Mutating a nanobody against a bacterial UPF0033 domain-containing protein

The target was a bacterial UPF0033 domain-containing protein, possibly a single domain of it: MSEELKALDVAVEVDARGTACPGPLLDAKRAIGDCPVGGVMCVMSSDEGTIIDIQRWSKKMKHEYVGDYEDDGFWRVYMKKLV

The starting nanobody, numbered sequentially rather than by an antibody scheme, was: EVQLVESGGGVVQPGGSLRLSCAASGSIDDSYTLYWYRQAAGIERELIATIYSGGYTKYVDSVKGRFTISRDNSENTMYLQMNSLRAEDTGLYYCAAIDLDNPDLPLYWGQGTLVTVSS

Folding the sequences together gives this model.
Amino acid sequence: MSEELKALDVAVEVDARGTACPGPLLDAKRAIGDCPVGGVMCVMSSDEGTIIDIQRWSKKMKHEYVGDYEDDGFWRVYMKKLV
Amino acid sequence: EVQLVESGGGVVQPGGSLRLSCAASGSIDDSYTLYWYRQAAGIERELIATIYSGGYTKYVDSVKGRFTISRDNSENTMYLQMNSLRAEDTGLYYCAAIDLDNPDLPLYWGQGTLVTVSS
């Protein structure tokens, strides 16, 4: 639920709004180094395709996809760094 | 490494149709997300269509209902069917591919194919 996501303690926030796919994914890759293991990263994107990109990338990298929701015309996409 | 080569561009009248092809030199499979971009003179390159693994597609509003992206993995080729073409569709059309299974997230670009919509 989006209320559960809004309550998360976000360690890294990536503002990739206005960037076309795969730009938000690439921004997330650059930013995840700043996220502590166990920490949550939130990616803000104007492109709904970011949901699919982050889901696949987080799985391949052995992280956890947490969820997503639409916030006032853009998407917030949450993942947890596990390793 | 993947090299992408677009083809199928040309001159068409308003209301006409073109089919663009993007041929890959290596295997492109379901690990890749594929894109079409276009660039009109003096404007930034614009993403217009995406096809994901499993066949999901997404379009920007300006082309929705007129353009169809598709892929044929057995031929290592992606297509863009463009119908009801307008003057504002004129530009260089680029295909792109990202390998989501590679941790480096490599993004490959084609060289572009020119589409001119002109009476």

All structures were computer models, and the effects on binding were predicted from them, not measured.

Round 1 tried P103D in CDR3, which was predicted to leave binding essentially unchanged. The nanobody's Pro103 had rested on target Met61, whereas aspartate only grazed Met61 and Lys29. Elsewhere, binder Lys58 lost its salt bridge to target Glu48. The starting design remained the template, the best design so far and the basis for the next mutation.

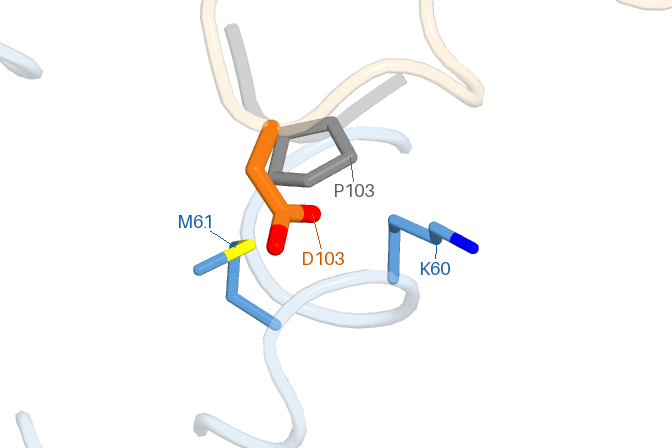
P103D beside target Lys60 and Met61, with the old side chain in gray, the new one in orange and target residues in blue. In every panel, a dashed line is a polar contact in that particular model; the discussion ignores those that don't recur across predictions.

Round 2 combined S31W/D104Y/L105A and was predicted to impair binding severely. Binder Leu105 had sat against target Leu25, Leu26, Lys29 and Trp57, the backbone of Asp104 had hydrogen-bonded to target Lys29, and Ser31 had skimmed target Arg56. The variant could not be placed reliably. Pulling leucine off that largely hydrophobic patch was a plausible cause, though the other two mutations could have contributed.

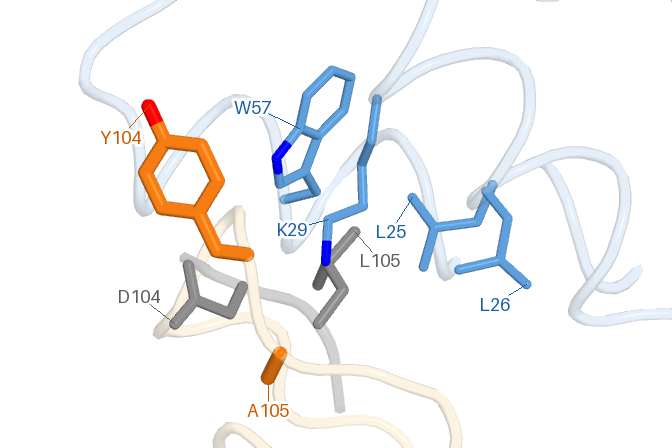
L105A and D104Y with target Leu25, Leu26, Lys29 and Trp57.

In round 3, Y52E/L105V/L107M was computed to be highly unfavorable. Binder Tyr52 had covered target Gly49 and Ile52, Leu105 the patch around target Leu25, and Leu107 target Pro22. No dependable binding mode emerged. Glutamate may have been a poor match for a helix that already carried acidic residues, but its effect was not isolated.

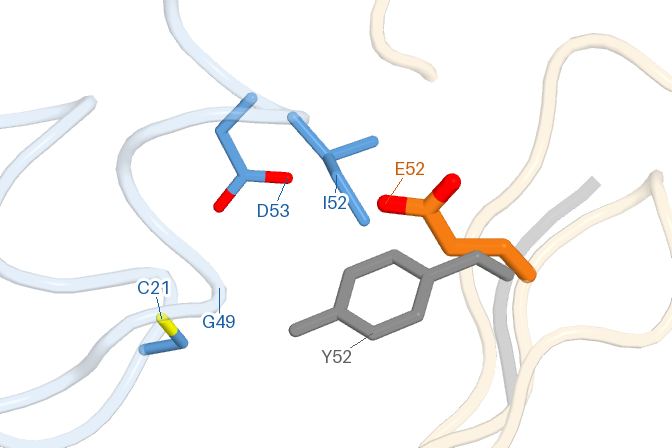
Y52E, overlaid on the earlier design's pose, with target Cys21, Gly49, Ile52 and Asp53.

With Y35E in round 4, the modelled interface deteriorated. In CDR1, Tyr35 had lain against target Cys21 and Pro22, and glutamate kept only Cys21. Binder Thr33 and Tyr52 gained hydrogen bonds to target Asp53 and Asp47, respectively, while Lys58 lost its hold on target Glu48. The new bonds apparently did not make up for the losses.

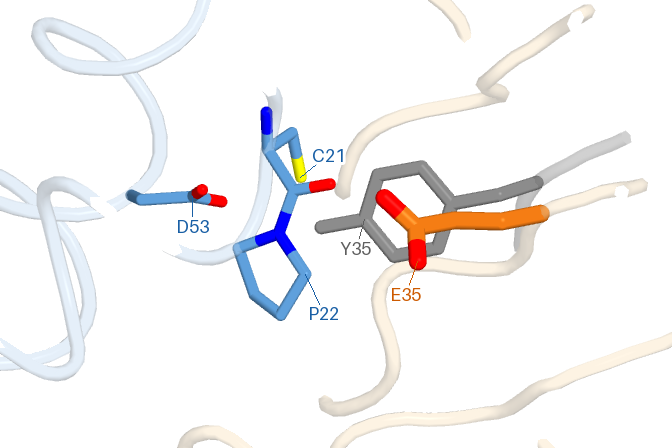
Y35E with target Cys21, Pro22 and Asp53.

Round 5 introduced K58L in CDR2, which was predicted to stabilize the complex. Lysine had leaned on target Glu48 and formed a salt bridge with it. Leucine only brushed Glu48, Gly49 and Ile52, but binder Tyr56 now settled against target Ile52. Exposed salt bridges often contribute little because water competes for both charges, so nonpolar packing nearby may have been worth more. This variant became the template.

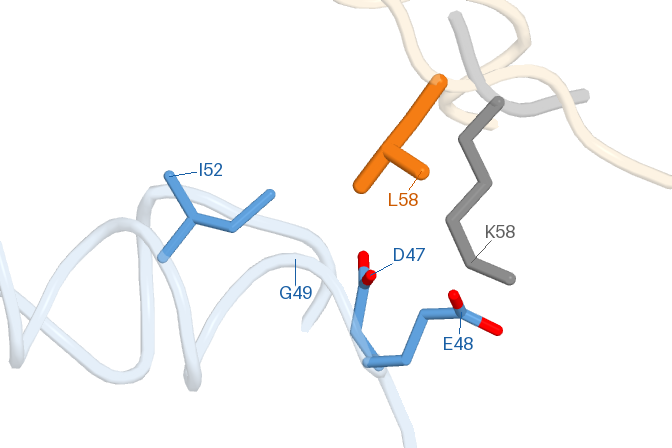
K58L with target Asp47, Glu48, Gly49 and Ile52.

Round 6, Y56R/I98L/P103D, was predicted to improve binding. In CDR2, the nanobody's new Arg56 kept the contact that tyrosine had made with target Ile52. In CDR3, Leu98 touched target Pro22 more lightly than isoleucine had, while Asp103 lay against target Met61, which proline had only grazed in this template. These small shifts did not clearly explain the gain, and all three mutations were carried forward together.

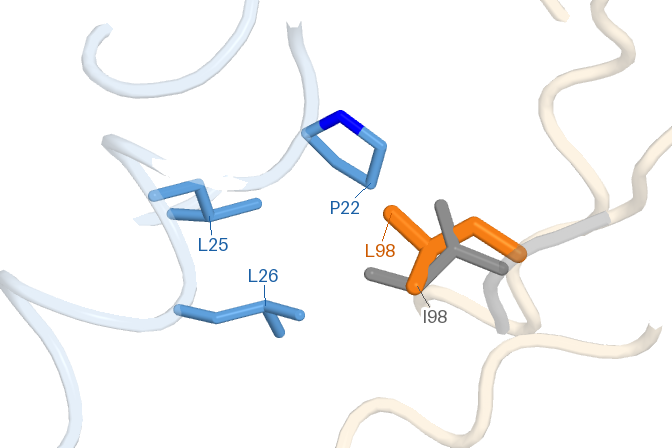
I98L with target Pro22, Leu25 and Leu26.

Round 7 tested S53P/L58K/D103P, and the modelled interface deteriorated sharply. Binder Ser53 had hydrogen-bonded to target Arg56; proline merely rested against it, and the bond from binder Thr33 to that arginine also disappeared. Lys58 kept the contact with target Glu48 and paired with Asp47, while Pro103 stayed on target Met61. The lost hydrogen bonds may have mattered, as may undoing the favorable K58L.

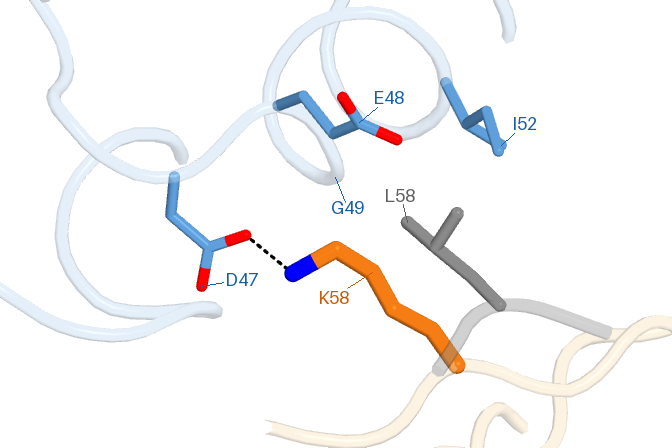
L58K with target Asp47, Glu48, Gly49 and Ile52.

In round 8, L107F in CDR3 was predicted to destabilize the complex greatly. Leucine had sat against target Pro22, and with phenylalanine the nanobody had no convincing placement. Perhaps the larger, rigid ring did not fit beside that loop.

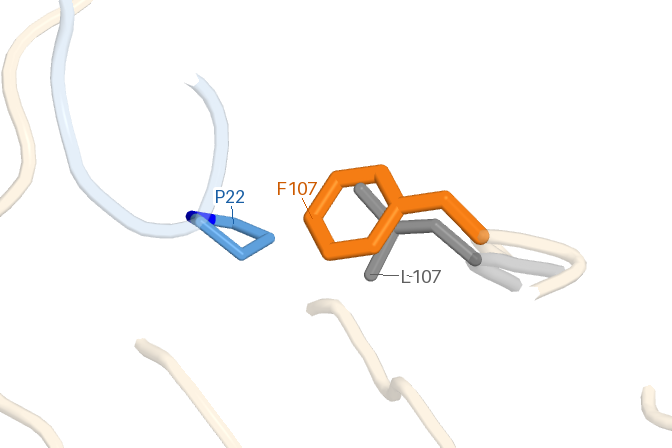
L107F with target Pro22.

Y35F, in round 9, was computed to be strongly unfavorable. Tyrosine had contacted target Pro22, and phenylalanine contacted both Pro22 and Cys21, so lost ring packing was no explanation. Binder Tyr52 gained a hydrogen bond to the backbone of target Gly49, while Thr33 lost its bond to target Arg56. The hydroxyl of Tyr35 may have supported the surrounding polar network, though the contacts showed no direct partner for it.

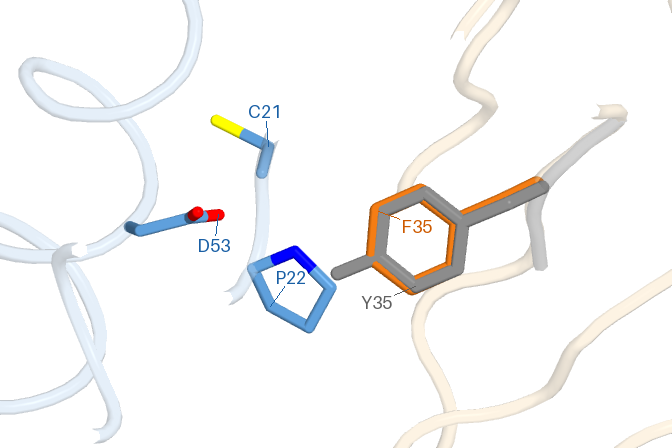
Y35F with target Cys21, Pro22 and Asp53.

Round 10 tried L107V, which was computed to be roughly neutral, and the template kept leucine. The shorter valine only just reached target Pro22 and Leu26. Together with round 8, this suggested that the position tolerated looser contact far better than extra bulk.

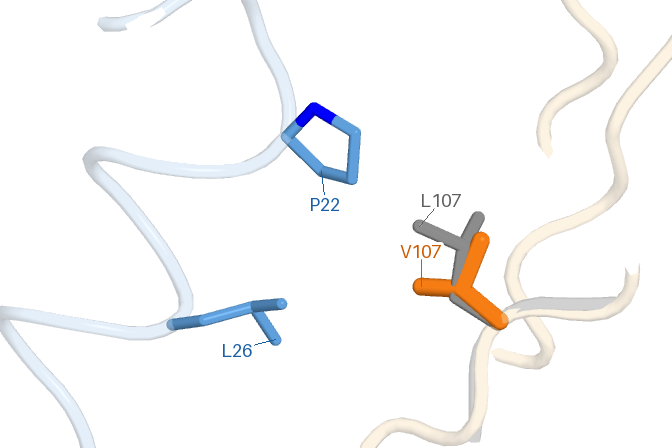
L107V with target Pro22 and Leu26.

In round 11, L58T was predicted to impair binding. In this template leucine lay against target Glu48, whereas threonine made only a glancing contact with target Ile52. It was probably too short and polar to cover that part of the helix.

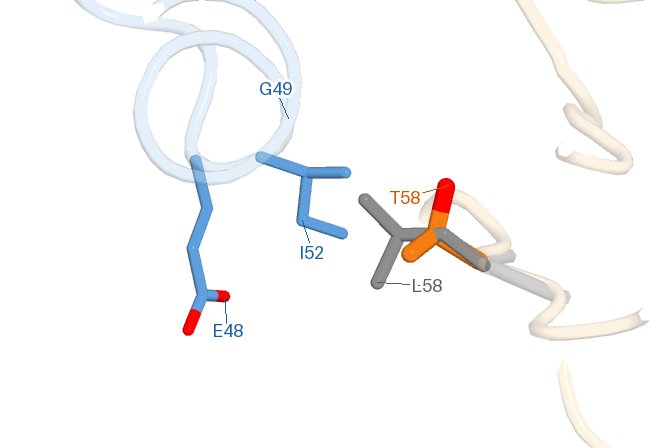
L58T with target Glu48, Gly49 and Ile52.

Round 12 made T33Q in CDR1, and the modelled interface deteriorated. Threonine had hydrogen-bonded to target Arg56. Glutamine kept that bond, lay along the arginine and added a bond to target Asp53, so the contacts did not explain the result. Ordering and desolvating a longer polar side chain may have cost more than it returned.

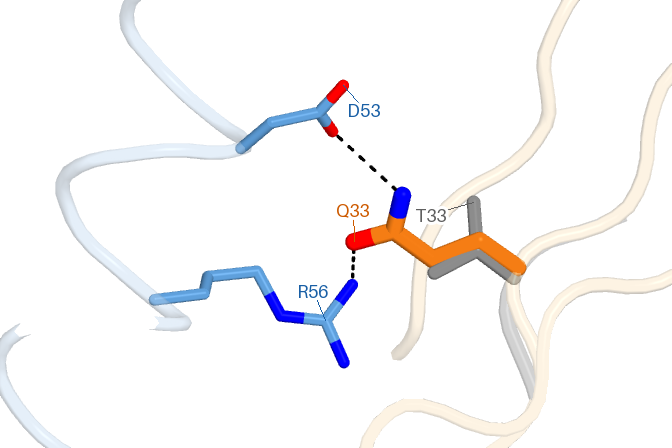
T33Q with target Asp53 and Arg56.

Round 13, R56Y/L58K/D103P, was predicted to destabilize the complex severely. Binder Arg56, Leu58 and Asp103 had contacted target Ile52, Glu48 and Met61, respectively, and the variant gave no trustworthy arrangement. These reversions left I98L as the only difference from the start, suggesting that it could not sustain the earlier gains alone.

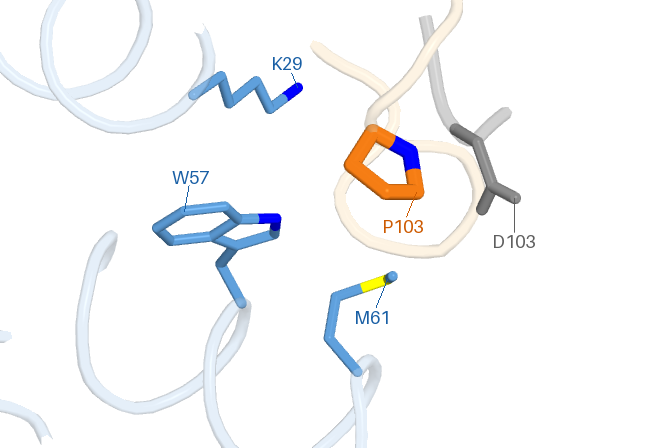
D103P with target Lys29, Trp57 and Met61.

With L100F in round 14, the modelled interface improved. Leucine at this CDR3 position had rested only on target Arg56, while phenylalanine also reached Leu25, Trp57 and Lys60. The backbone of binder Asp101 gained a hydrogen bond to target Lys60, and Leu105 gave up its contact with target Trp57. The ring seemed to suit a site lined by hydrophobic residues and the aliphatic stems of arginine and lysine. The mutation joined the template.

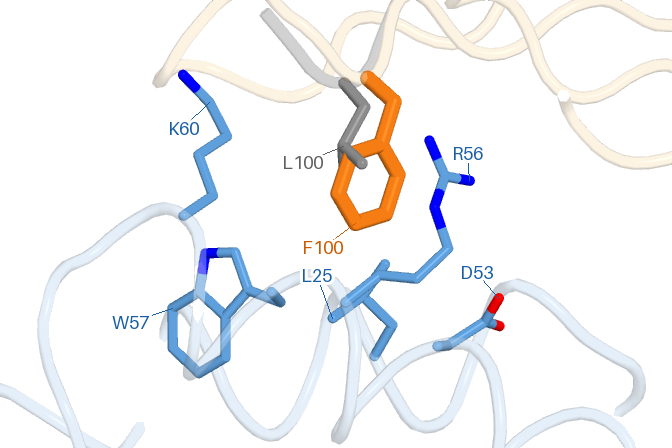
L100F with target Leu25, Asp53, Arg56, Trp57 and Lys60.

F100P followed in round 15 and was computed to be unfavorable. Of the ring's partners, proline kept only target Arg56. That arginine gained a salt bridge with binder Asp101 and a backbone hydrogen bond from Ser31, but lost its bond to Thr33. The new polar contacts apparently could not replace the aromatic packing.

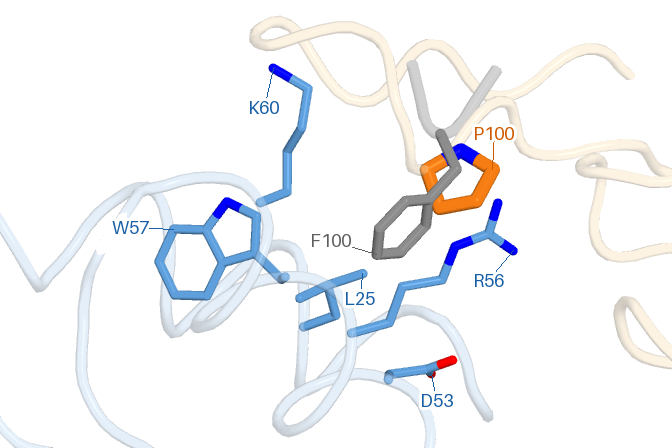
F100P with target Leu25, Asp53, Arg56, Trp57 and Lys60.

Round 16 combined Y52S/F100T/D103G, which was predicted to impair binding greatly. Binder Tyr52 had covered target Ile52, Phe100 had filled the site by target Trp57, and Asp103 had by now paired with target Lys60 while touching Met61. Shrinking all three probably removed too much contact, but the modelled complex was too uncertain to interpret.

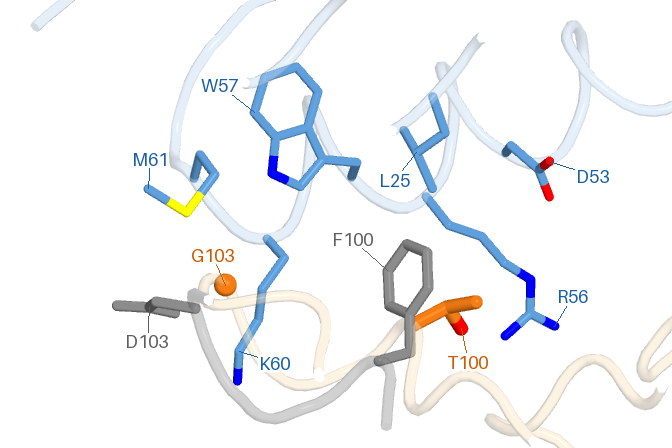
F100T and D103G with target Leu25, Arg56, Trp57, Lys60 and Met61.

In round 17, S31E/Y35L/L107W was computed to be very unfavorable. Binder Tyr35 and Leu107 had both met target Pro22, while Ser31 had hardly reached target Arg56. No reliable pose was found, though the result agreed with the earlier penalties for replacing Tyr35 or enlarging Leu107.

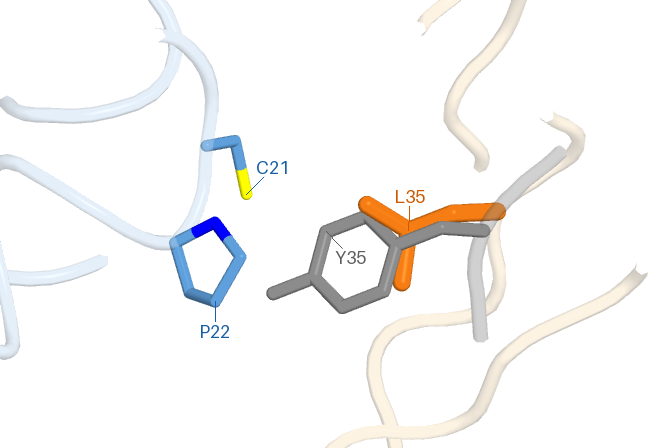
Y35L with target Cys21 and Pro22.

Round 18 tested Y35H/L58F/F100R and was predicted to destabilize the complex markedly. The original residues had covered the target's Cys21 and Pro22, its Glu48 and Ile52, and the site by Trp57, respectively. The variant's position was unresolved. Arginine might have been repelled by target Arg56 and Lys60, but no single mutation could be blamed.

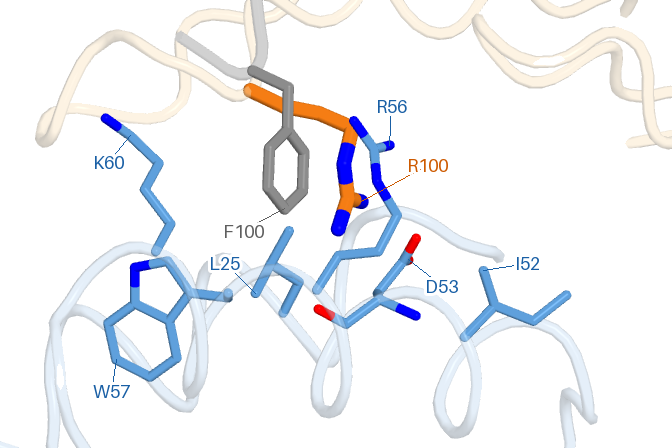
F100R, overlaid on the earlier design's pose, with target Leu25, Arg56, Trp57 and Lys60.

Round 19 tried L58F alone, and the modelled interface deteriorated badly. Leucine had lain against target Glu48 and Ile52, whereas phenylalanine just skimmed Gly49. Binder Phe100 also lost contact with target Lys60, hinting that a poorly fitting ring had shifted the nanobody. Hydrophobicity alone did not seem to be enough here.

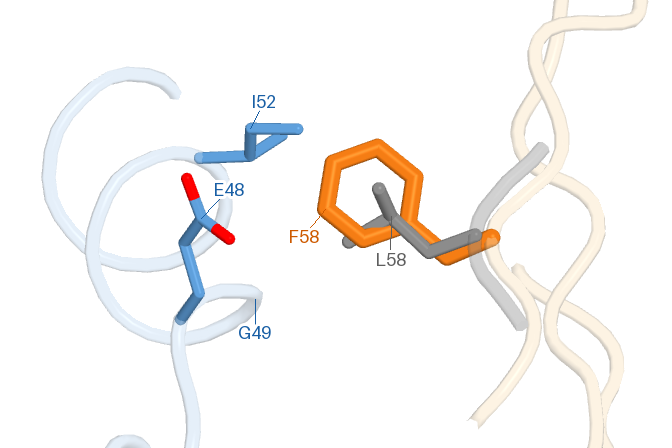
L58F with target Glu48, Gly49 and Ile52.

The best design was the round 14 template, carrying Y56R/K58L/I98L/L100F/P103D. Its interface was modelled with confidence, and it was predicted to bind far better than the start. Its sequence was: EVQLVESGGGVVQPGGSLRLSCAASGSIDDSYTLYWYRQAAGIERELIATIYSGGRTLYVDSVKGRFTISRDNSENTMYLQMNSLRAEDTGLYYCAALDFDNDDLPLYWGQGTLVTVSS

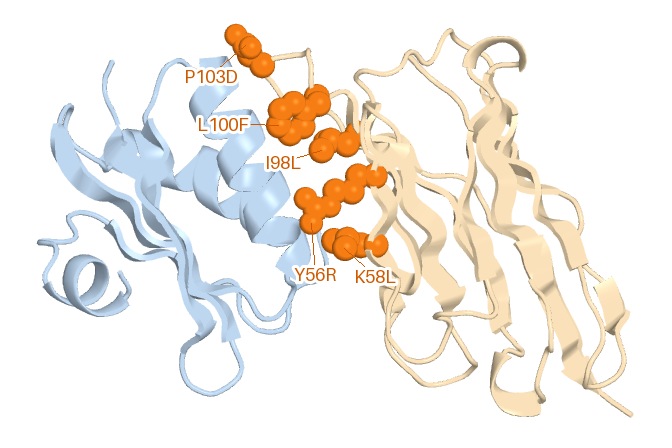
The whole final complex, with the target in pale blue, the nanobody in pale orange and side chains that differ from the start as orange spheres.

Overall, the predictions favored well-fitted packing on the target's helices. That meant an aromatic ring at binder position 100, among target Leu25, Arg56, Trp57 and Lys60, and leucine at position 58, against target Glu48 and Ile52. The best design also kept Leu105 on target Leu25, Leu26 and Lys29, Tyr52 and Arg56 on target Ile52, and Asp103 by target Lys60 and Met61, although support for these came only from combined mutations.

At the target's Cys21 and Pro22 loop, the models preferred tyrosine at binder position 35 and a modest aliphatic residue at 107, alongside the untested framework contacts from Tyr37 and Leu47. Facing target Arg56, they favored the small hydrogen-bonding Thr33 and, less certainly, Ser53. The predictions argued against aromatic bulk at binder positions 58 and 107, lysine or threonine at 58, proline at 100, and replacing Tyr35 even with phenylalanine. An added hydrogen bond or salt bridge was not in itself a sign of better predicted binding.